The target is a bacterial lyase family protein, possibly just one domain of it.

Target sequence: SPQISALGQLKAACAQVNKDLGLLDAEKADAIIVAAKEIAANEHDDQFPIDVFQTGSGTSSNMNTNEVIANLALEHLGYAKGRYDVINPNDHVNKSQSTNDAYPSGFRLGLYAQVEALLA

Starting antibody Fv, with VH and VL each numbered sequentially: VH: EVQLVESGGGLVQPGGSLRLSCAASGYSITTGGLHWVRQAPGKGLEWVGYNLIRIGVINYNEKFKGRFTISSDKSKNTAYLQMNSLRAEDTAVYYCSRRDKIGGLDYWGQGTLVTVSS VL: DIQMTQSPSSLSASVGDRVTITCRASQAVGSYLAWYQQKPGKAPKLLIYSASTLQTGVPSRFSGSGSGTDFTLTISSLQPEDFATYYCQEYISSESTFGQGTKVEIK

Predicted starting complex, target first:
């Protein structure tokens, strides 16, 4: 769906920014970017429950997207799904996206640049 | 047990080429990343690049881009470092190493010596 | 890319001494830092990863500390087998960088 594709694009952009800023391990970032781009191409729509968007949908959709990406990235590196000690949906996929973190201004500027590149 | 064995080193003239091999056993090279590191005689360690072999993502130390090519053959559980346009300063022991899933490079081969001399 | 500067470049110490080696990154690397030991003619051996986590099988006299840009490897009581060169490495960036090394000689 367009919503799933948009989530994939956003997560790929975030992972790229985290990689560029040295906030996320480069190998993990590479696997996450590949996984997120597959989601952006709608290759994994069956991993997204239809009801995720209804109640608390922004938070639930984000958490579900993080888990799908983490497990795809794990598979892409040759690890079993659920090995969150290797790639964690919160610590790695959702890195720098929490409203409670004091982010450097560079992440927000970097994300803005990535989104502009996507819209071109 | 995890083992990495480098081969293909030797004497080559400046401008020449060599292909190094890194044969792995005890694990699949498609798990995690595989790194190349070199050490010139009497000098420190210098990172060359890595390959996330399962998905084909490769990153190089910019110093070597265009001259060195990282590749693999999954069916032989073997990684390769193709070195072209070799120079005297490329003389080094070349190691392959596996990146630990949580941290650093936890398994190393014994290295293969490349000597670039007239 | 990130430059990693180790201090000192070499040192000489007696068995039983406390030895401290420092590593400074040109920009923050979080806790994505490893320490390696290399003896002459041998491949490097991983000692510490994630700045402070001891690799399995490494003696407890080795410890790592620091975060961000300033990191320390400590050998609490130097042993004869600890004669080696030690390297730090950042592994956050796609162009990972090693420090230049610290040679530890036992008097």

Every structure and outcome here comes from computational prediction of the binding interface, and none has been measured.

## Variant 1: VH 50 and 55

We begin with VH Tyr50→Asn/Ile55→His, which is predicted to bind far less avidly than the starting design. In CDR-H2, Tyr50 lies against target Glu27 and hydrogen-bonds to Asp30, while Ile55 rests on target Val34 and His76. The variant cannot be placed reliably. Losing aromatic reach or nonpolar packing could be responsible, and the start remains the current lead.

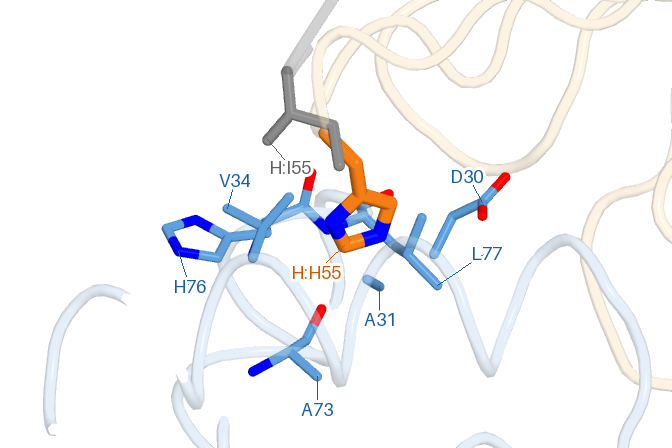
VH Ile55→His laid onto the earlier pose near target Val34 and His76, with the old side chain gray, the new one orange and target residues blue. Throughout, dashed lines are the polar contacts of just the one model drawn; the description keeps to bonds found in a majority of the models.

## Variant 2: VL 93

VL Ser93→Val probably makes a worse binder. This CDR-L3 serine only grazes target Ala26, and valine just brushes Ala26 and Gly22. Such faint contacts leave the drop unexplained.

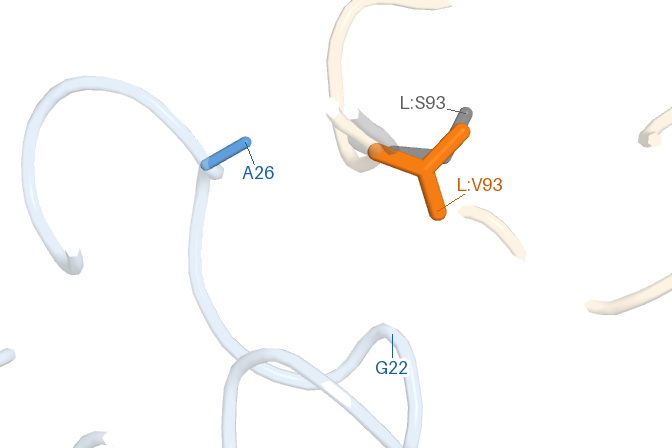
VL Ser93→Val beside target Gly22 and Ala26.

## Variant 3: VH 59

VH Asn59→Leu is classed as affinity-reducing in the prediction. The CDR-H2 asparagine hydrogen-bonds to target Asp30. Leucine is similar in size but has no polar group to offer a carboxylate, and it finds no stable contact. That missing bond is the likely cost.

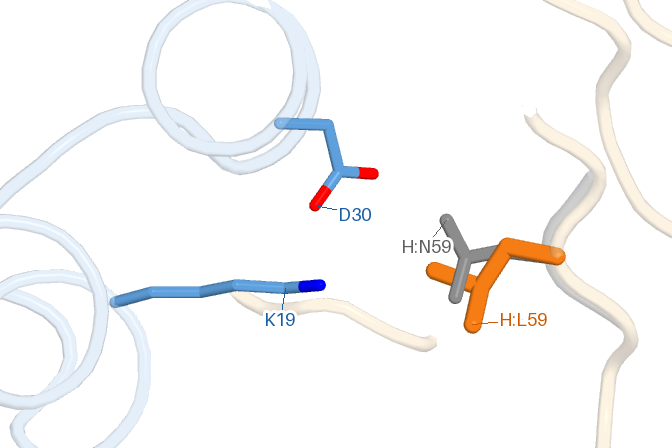
VH Asn59→Leu with target Lys19 and Asp30.

## Variant 4: VH 33 and VL 91

The pair VH Gly33→Asp/VL Tyr91→Leu is expected to underperform the current lead badly. The original residues, in CDR-H1 and CDR-L3, lightly touch target Glu27 and Asp25 respectively. No dependable pose emerges for the variant. An aspartate beside Glu27 could bring repulsion, though removing the tyrosine may matter too.

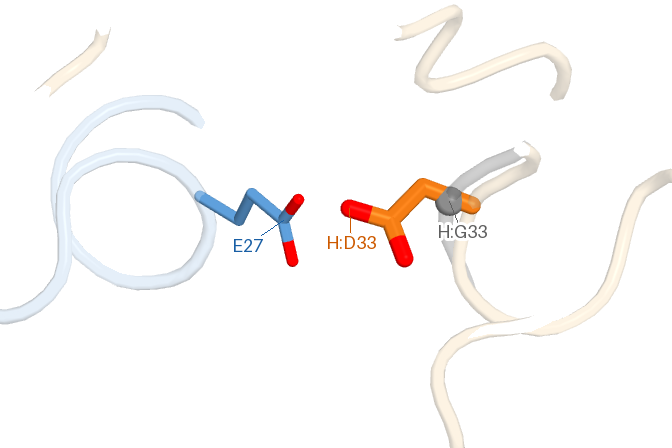
VH Gly33→Asp near target Glu27.

## Variant 5: VH 30 and VL 94

With VH Thr30→Phe/VL Ser94→Gln, the modelled interface becomes weaker. In CDR-H1, phenylalanine skims target Leu77 and Gly78 just as threonine does. In CDR-L3, glutamine turns a glancing contact with target Lys19 into packing and a hydrogen bond. The contacts don't account for the decline, so notice that an added bond guarantees nothing.

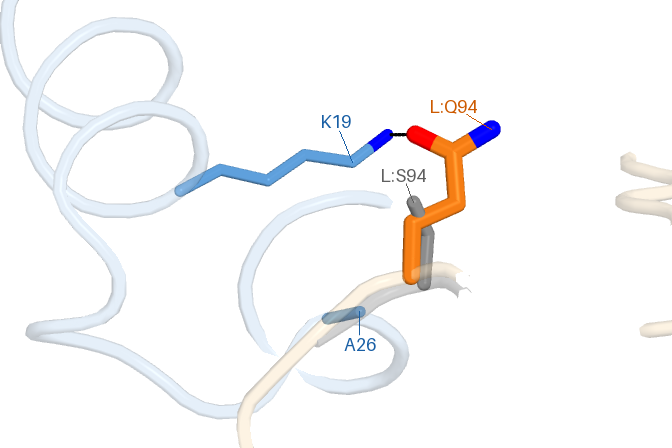
VL Ser94→Gln with target Lys19 and Ala26.

## Variant 6: VL 93

VL Ser93→Leu leaves the binder less sticky in the prediction. Leucine reaches toward target Lys19 and Gly22 as well as Ala26, but settles on none, although neighboring VL Ile92 gains packing on target Asp25. Taken with valine, this suggests that the site offers nonpolar side chains little burial.

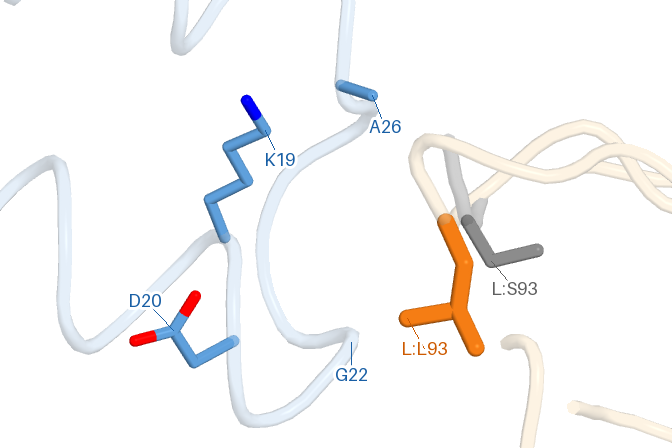
VL Ser93→Leu near target Lys19, Asp20, Gly22 and Ala26.

## Variant 7: VH 31 and 57

VH Thr31→Ile/Val57→Ser should bind more avidly than the current lead, according to the model. Both positions keep their partners: 31, in CDR-H1, sits on target Tyr79, and 57, in CDR-H2, on target Asp30. Isoleucine plausibly offers the ring more nonpolar surface. Elsewhere, VH Tyr50 gains a hydrogen bond to the target's Ala26 backbone, and VH Asn59 gains one to target Lys19. We can't divide the credit, and both substitutions carry forward.

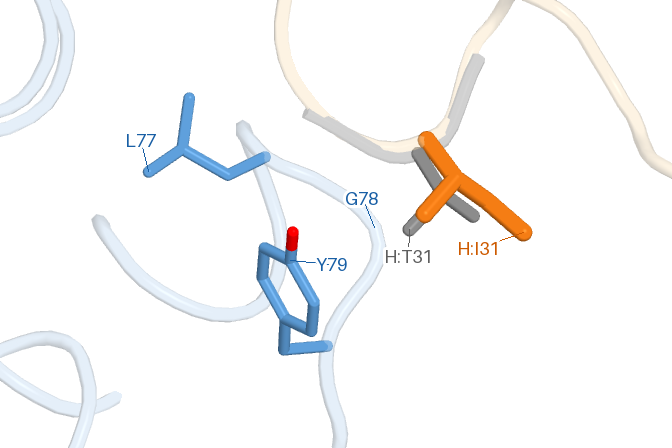
VH Thr31→Ile beside target Leu77, Gly78 and Tyr79.

## Variant 8: VH 30 and 52

VH Thr30→Tyr/Leu52→Val is probably a much worse binder. Leu52, in CDR-H2, spans target Glu27, Asp30 and Leu77, whereas the shorter valine reaches only Glu27. Tyr30 makes no lasting contact. VH Ser57 picks up a hydrogen bond to target Asp30, but lost packing may outweigh it.

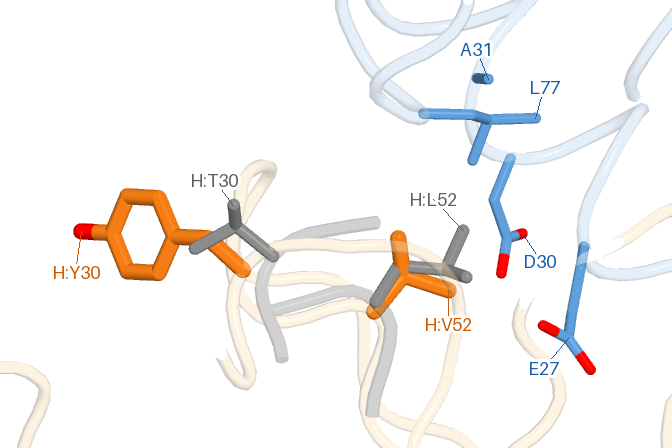
VH Thr30→Tyr/Leu52→Val with target Glu27, Asp30, Ala31 and Leu77.

## Variant 9: VH 57 and 100

For VH Ser57→Ile/Asp100→Met, the computed verdict is reduced affinity. Isoleucine still lies on target Asp30, and methionine, in CDR-H3, rests on target Tyr79, which aspartate hardly touches. However, the two hydrogen bonds gained in variant 7 disappear, as does VH Leu52's packing on Asp30. Extra bulk may be unsettling the neighbors.

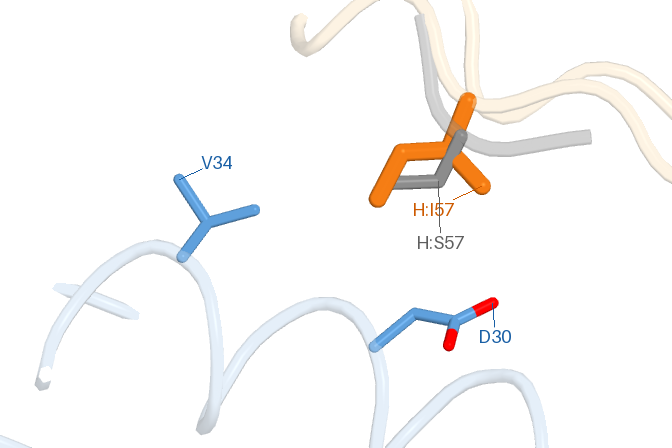
VH Ser57→Ile near target Asp30 and Val34.

## Variant 10: VH 55 and 102

VH Ile55→Lys/Ile102→Val falls far behind the current lead in the prediction. Ile55 nestles against target Ala31, Val34 and His76, and Ile102, in CDR-H3, against target Lys28 and Val86. The variant's pose is too uncertain to read. A charge would suit that largely nonpolar patch at 55 poorly, but we can't separate this from the trimming at 102.

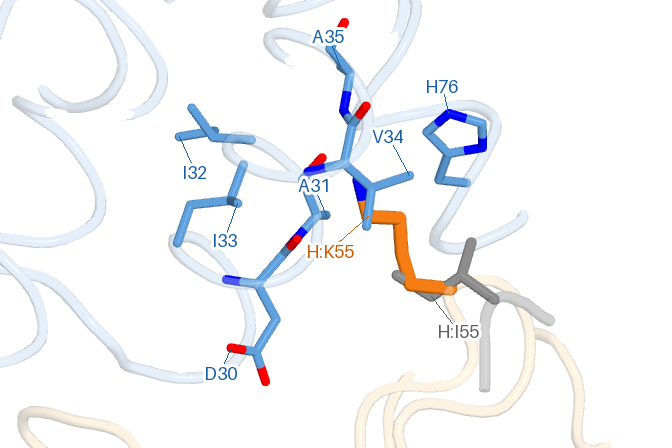
VH Ile55→Lys laid onto the earlier pose, near target Ala31, Val34 and His76.

## Variant 11: VH 101 and VL 31

Under VH Lys101→Gln/VL Ser31→Asn, the interface is predicted to grow stronger. Lys101, in CDR-H3, makes a backbone hydrogen bond to target Tyr79. Glutamine instead hydrogen-bonds to target Glu27, makes a backbone bond to Lys28 and leans on Leu77, while VH Ile31 loses its packing on Tyr79. A neutral amide may fit better near the target's positive Lys28 and Arg83. VL 31, in CDR-L1, has no persistent contact either way, though an indirect effect is possible. Both substitutions join the current lead.

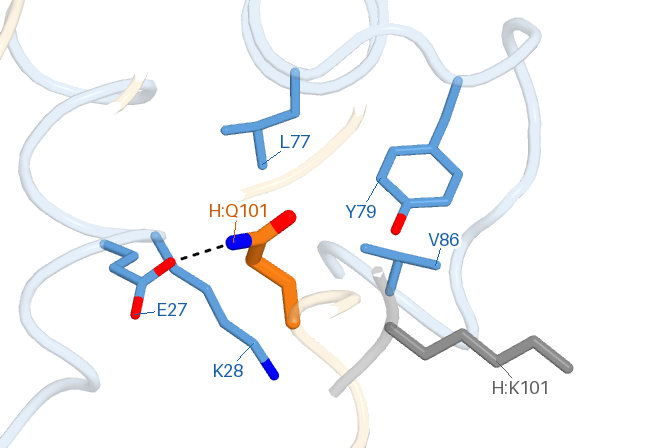
VH Lys101→Gln among target Glu27, Lys28, Leu77, Tyr79 and Val86.

## Variant 12: VH 57 and 101

VH Ser57→Arg/Gln101→Met renders the modelled binder far less sticky. No trustworthy pose remains. Methionine cannot reproduce glutamine's side-chain bond to target Glu27, and arginine may be too large for serine's place against target Asp30, despite the attractive charge. Either could be responsible.

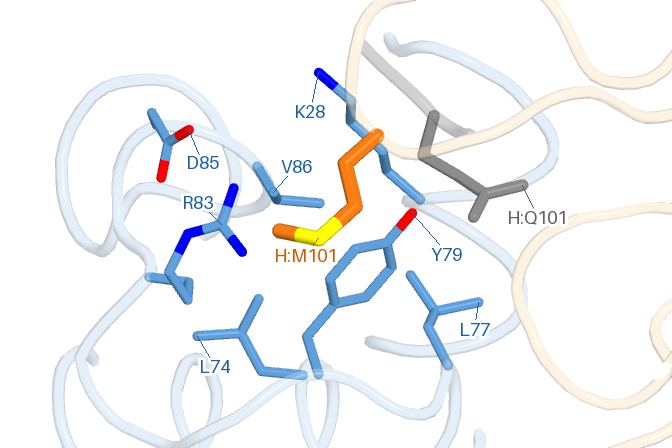
VH Gln101→Met laid onto the earlier pose, near target Lys28, Leu77, Tyr79 and Arg83.

## Variant 13: VH 99

The VH Arg99→Leu mutant is expected to bind much less avidly. This CDR-H3 arginine forms salt bridges with both target Asp25 and Glu27, while leucine merely rests against Glu27. VH Tyr50 also loses its hydrogen bonds to target Ala26 and Asp30. With only one substitution, we have good reason to infer that this acidic pair wants a positive partner.

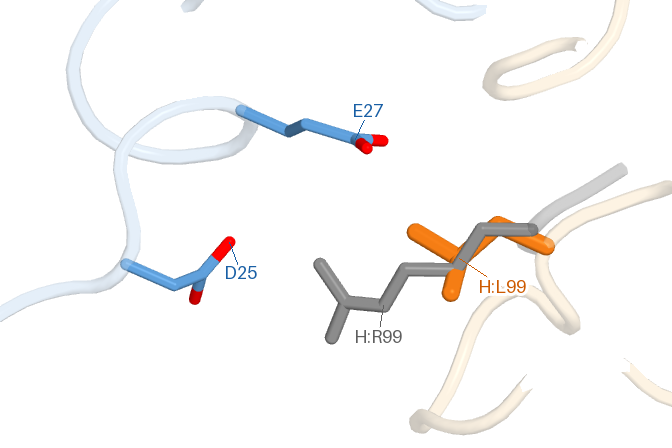
VH Arg99→Leu facing target Asp25 and Glu27.

## Variant 14: VH 50

VH Tyr50→Leu is likely a poorer binder. Tyrosine covers target Ala26 and Glu27 and hydrogen-bonds to Asp30 and the Ala26 backbone. Leucine keeps only the Glu27 packing, and VH Leu52, Ile55 and Ser57 each lose a contact. The ring and its hydroxyl seem to help seat the whole loop.

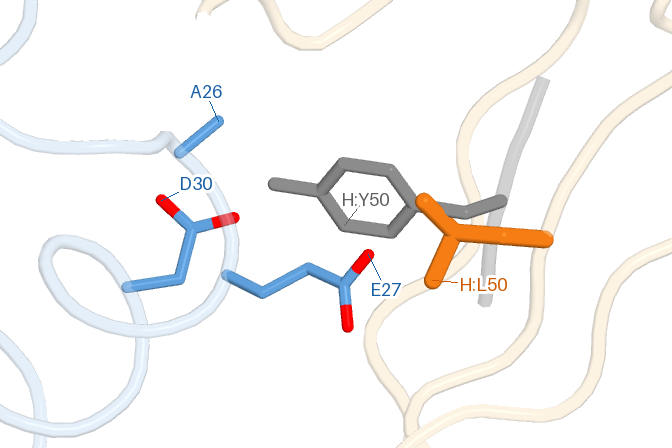
VH Tyr50→Leu with target Ala26, Glu27 and Asp30.

## Variant 15: VH 57

VH Ser57→Val, which restores the starting residue, is computed to enhance affinity. Both side chains sit against target Asp30. VH Gln101 gains a hydrogen bond to target Tyr79, while VH Tyr50 and Ile55 lose packing on target Ala26 and Ala31. The contacts give no clear explanation, though valine may fill the space more snugly. This hints that serine was not the helpful half of variant 7. Valine carries forward.

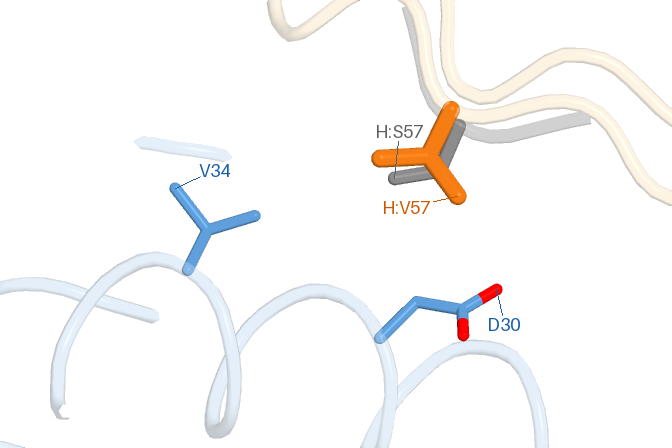
VH Ser57→Val near target Asp30 and Val34.

## Variant 16: VH 50 and 102

VH Tyr50→Thr/Ile102→Val trails the current lead by a wide predicted margin. Valine preserves the packing on target Val86. Threonine hydrogen-bonds to target Glu27 but gives up tyrosine's packing there and its bond to Asp30. VH Leu52 and Asn59 also let go of Asp30. Position 50 is the likelier cause, given variant 14.

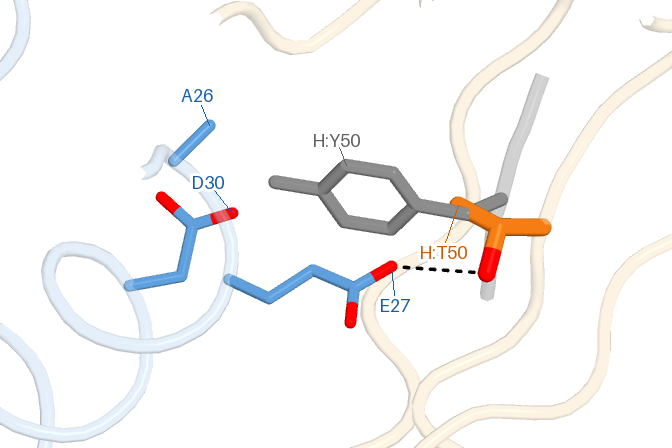
VH Tyr50→Thr with target Ala26, Glu27 and Asp30.

## Variant 17: VH 59 and VL 27

With VH Asn59→Tyr/VL Gln27→Val, the modelled interface becomes far weaker. Asparagine hydrogen-bonds to both target Lys19 and Asp30, but tyrosine keeps only Lys19. In CDR-L1, valine drops glutamine's bond to the target's Leu21 backbone. Both losses plausibly contribute.

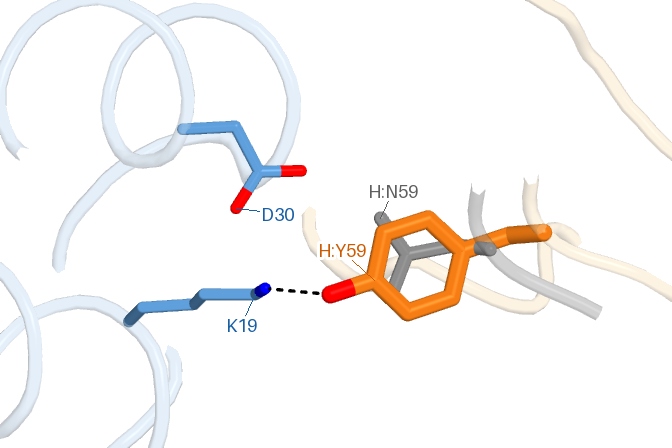
VH Asn59→Tyr with target Lys19 and Asp30.

The best design overall is variant 15, which differs from the start by VH Thr31→Ile/VH Lys101→Gln/VL Ser31→Asn. Its interface is modelled with confidence, and it is predicted to bind far better than the start.

Final sequence: VH: EVQLVESGGGLVQPGGSLRLSCAASGYSITIGGLHWVRQAPGKGLEWVGYNLIRIGVINYNEKFKGRFTISSDKSKNTAYLQMNSLRAEDTAVYYCSRRDQIGGLDYWGQGTLVTVSS VL: DIQMTQSPSSLSASVGDRVTITCRASQAVGNYLAWYQQKPGKAPKLLIYSASTLQTGVPSRFSGSGSGTDFTLTISSLQPEDFATYYCQEYISSESTFGQGTKVEIK

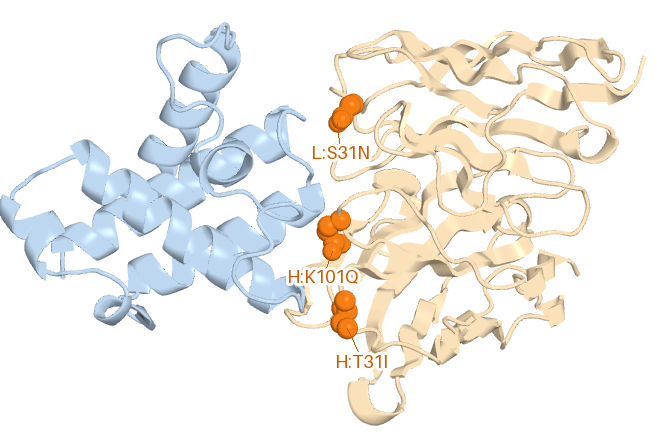
The final complex, with the target pale blue, the binder pale orange and side chains that differ from the start as orange spheres.

So what does this target want? The predictions favor matching its acidic Asp25, Glu27 and Asp30 with a positive arginine at VH 99, a long, hydrogen-bonding tyrosine at VH 50 and a compact amide at VH 59. Single substitutions support all three.

Around them, the favored design has a neutral, polar glutamine at VH 101 and modest nonpolar side chains: VH Val57 on target Asp30, Leu52 reaching target Leu77, Ile55 on target Val34 and His76, and Ile31 on target Tyr79. Apart from Val57, that evidence comes from paired substitutions. VH His35 and VL Ile92 also hold the target, but are untested.

The predictions argue against trading those polar anchors for hydrocarbon or putting nonpolar bulk at VL 93. More tentatively, they disfavor shortening VH 52, enlarging VH 57 beyond valine, placing polar or charged groups at VH 55, and adding an acid beside target Glu27.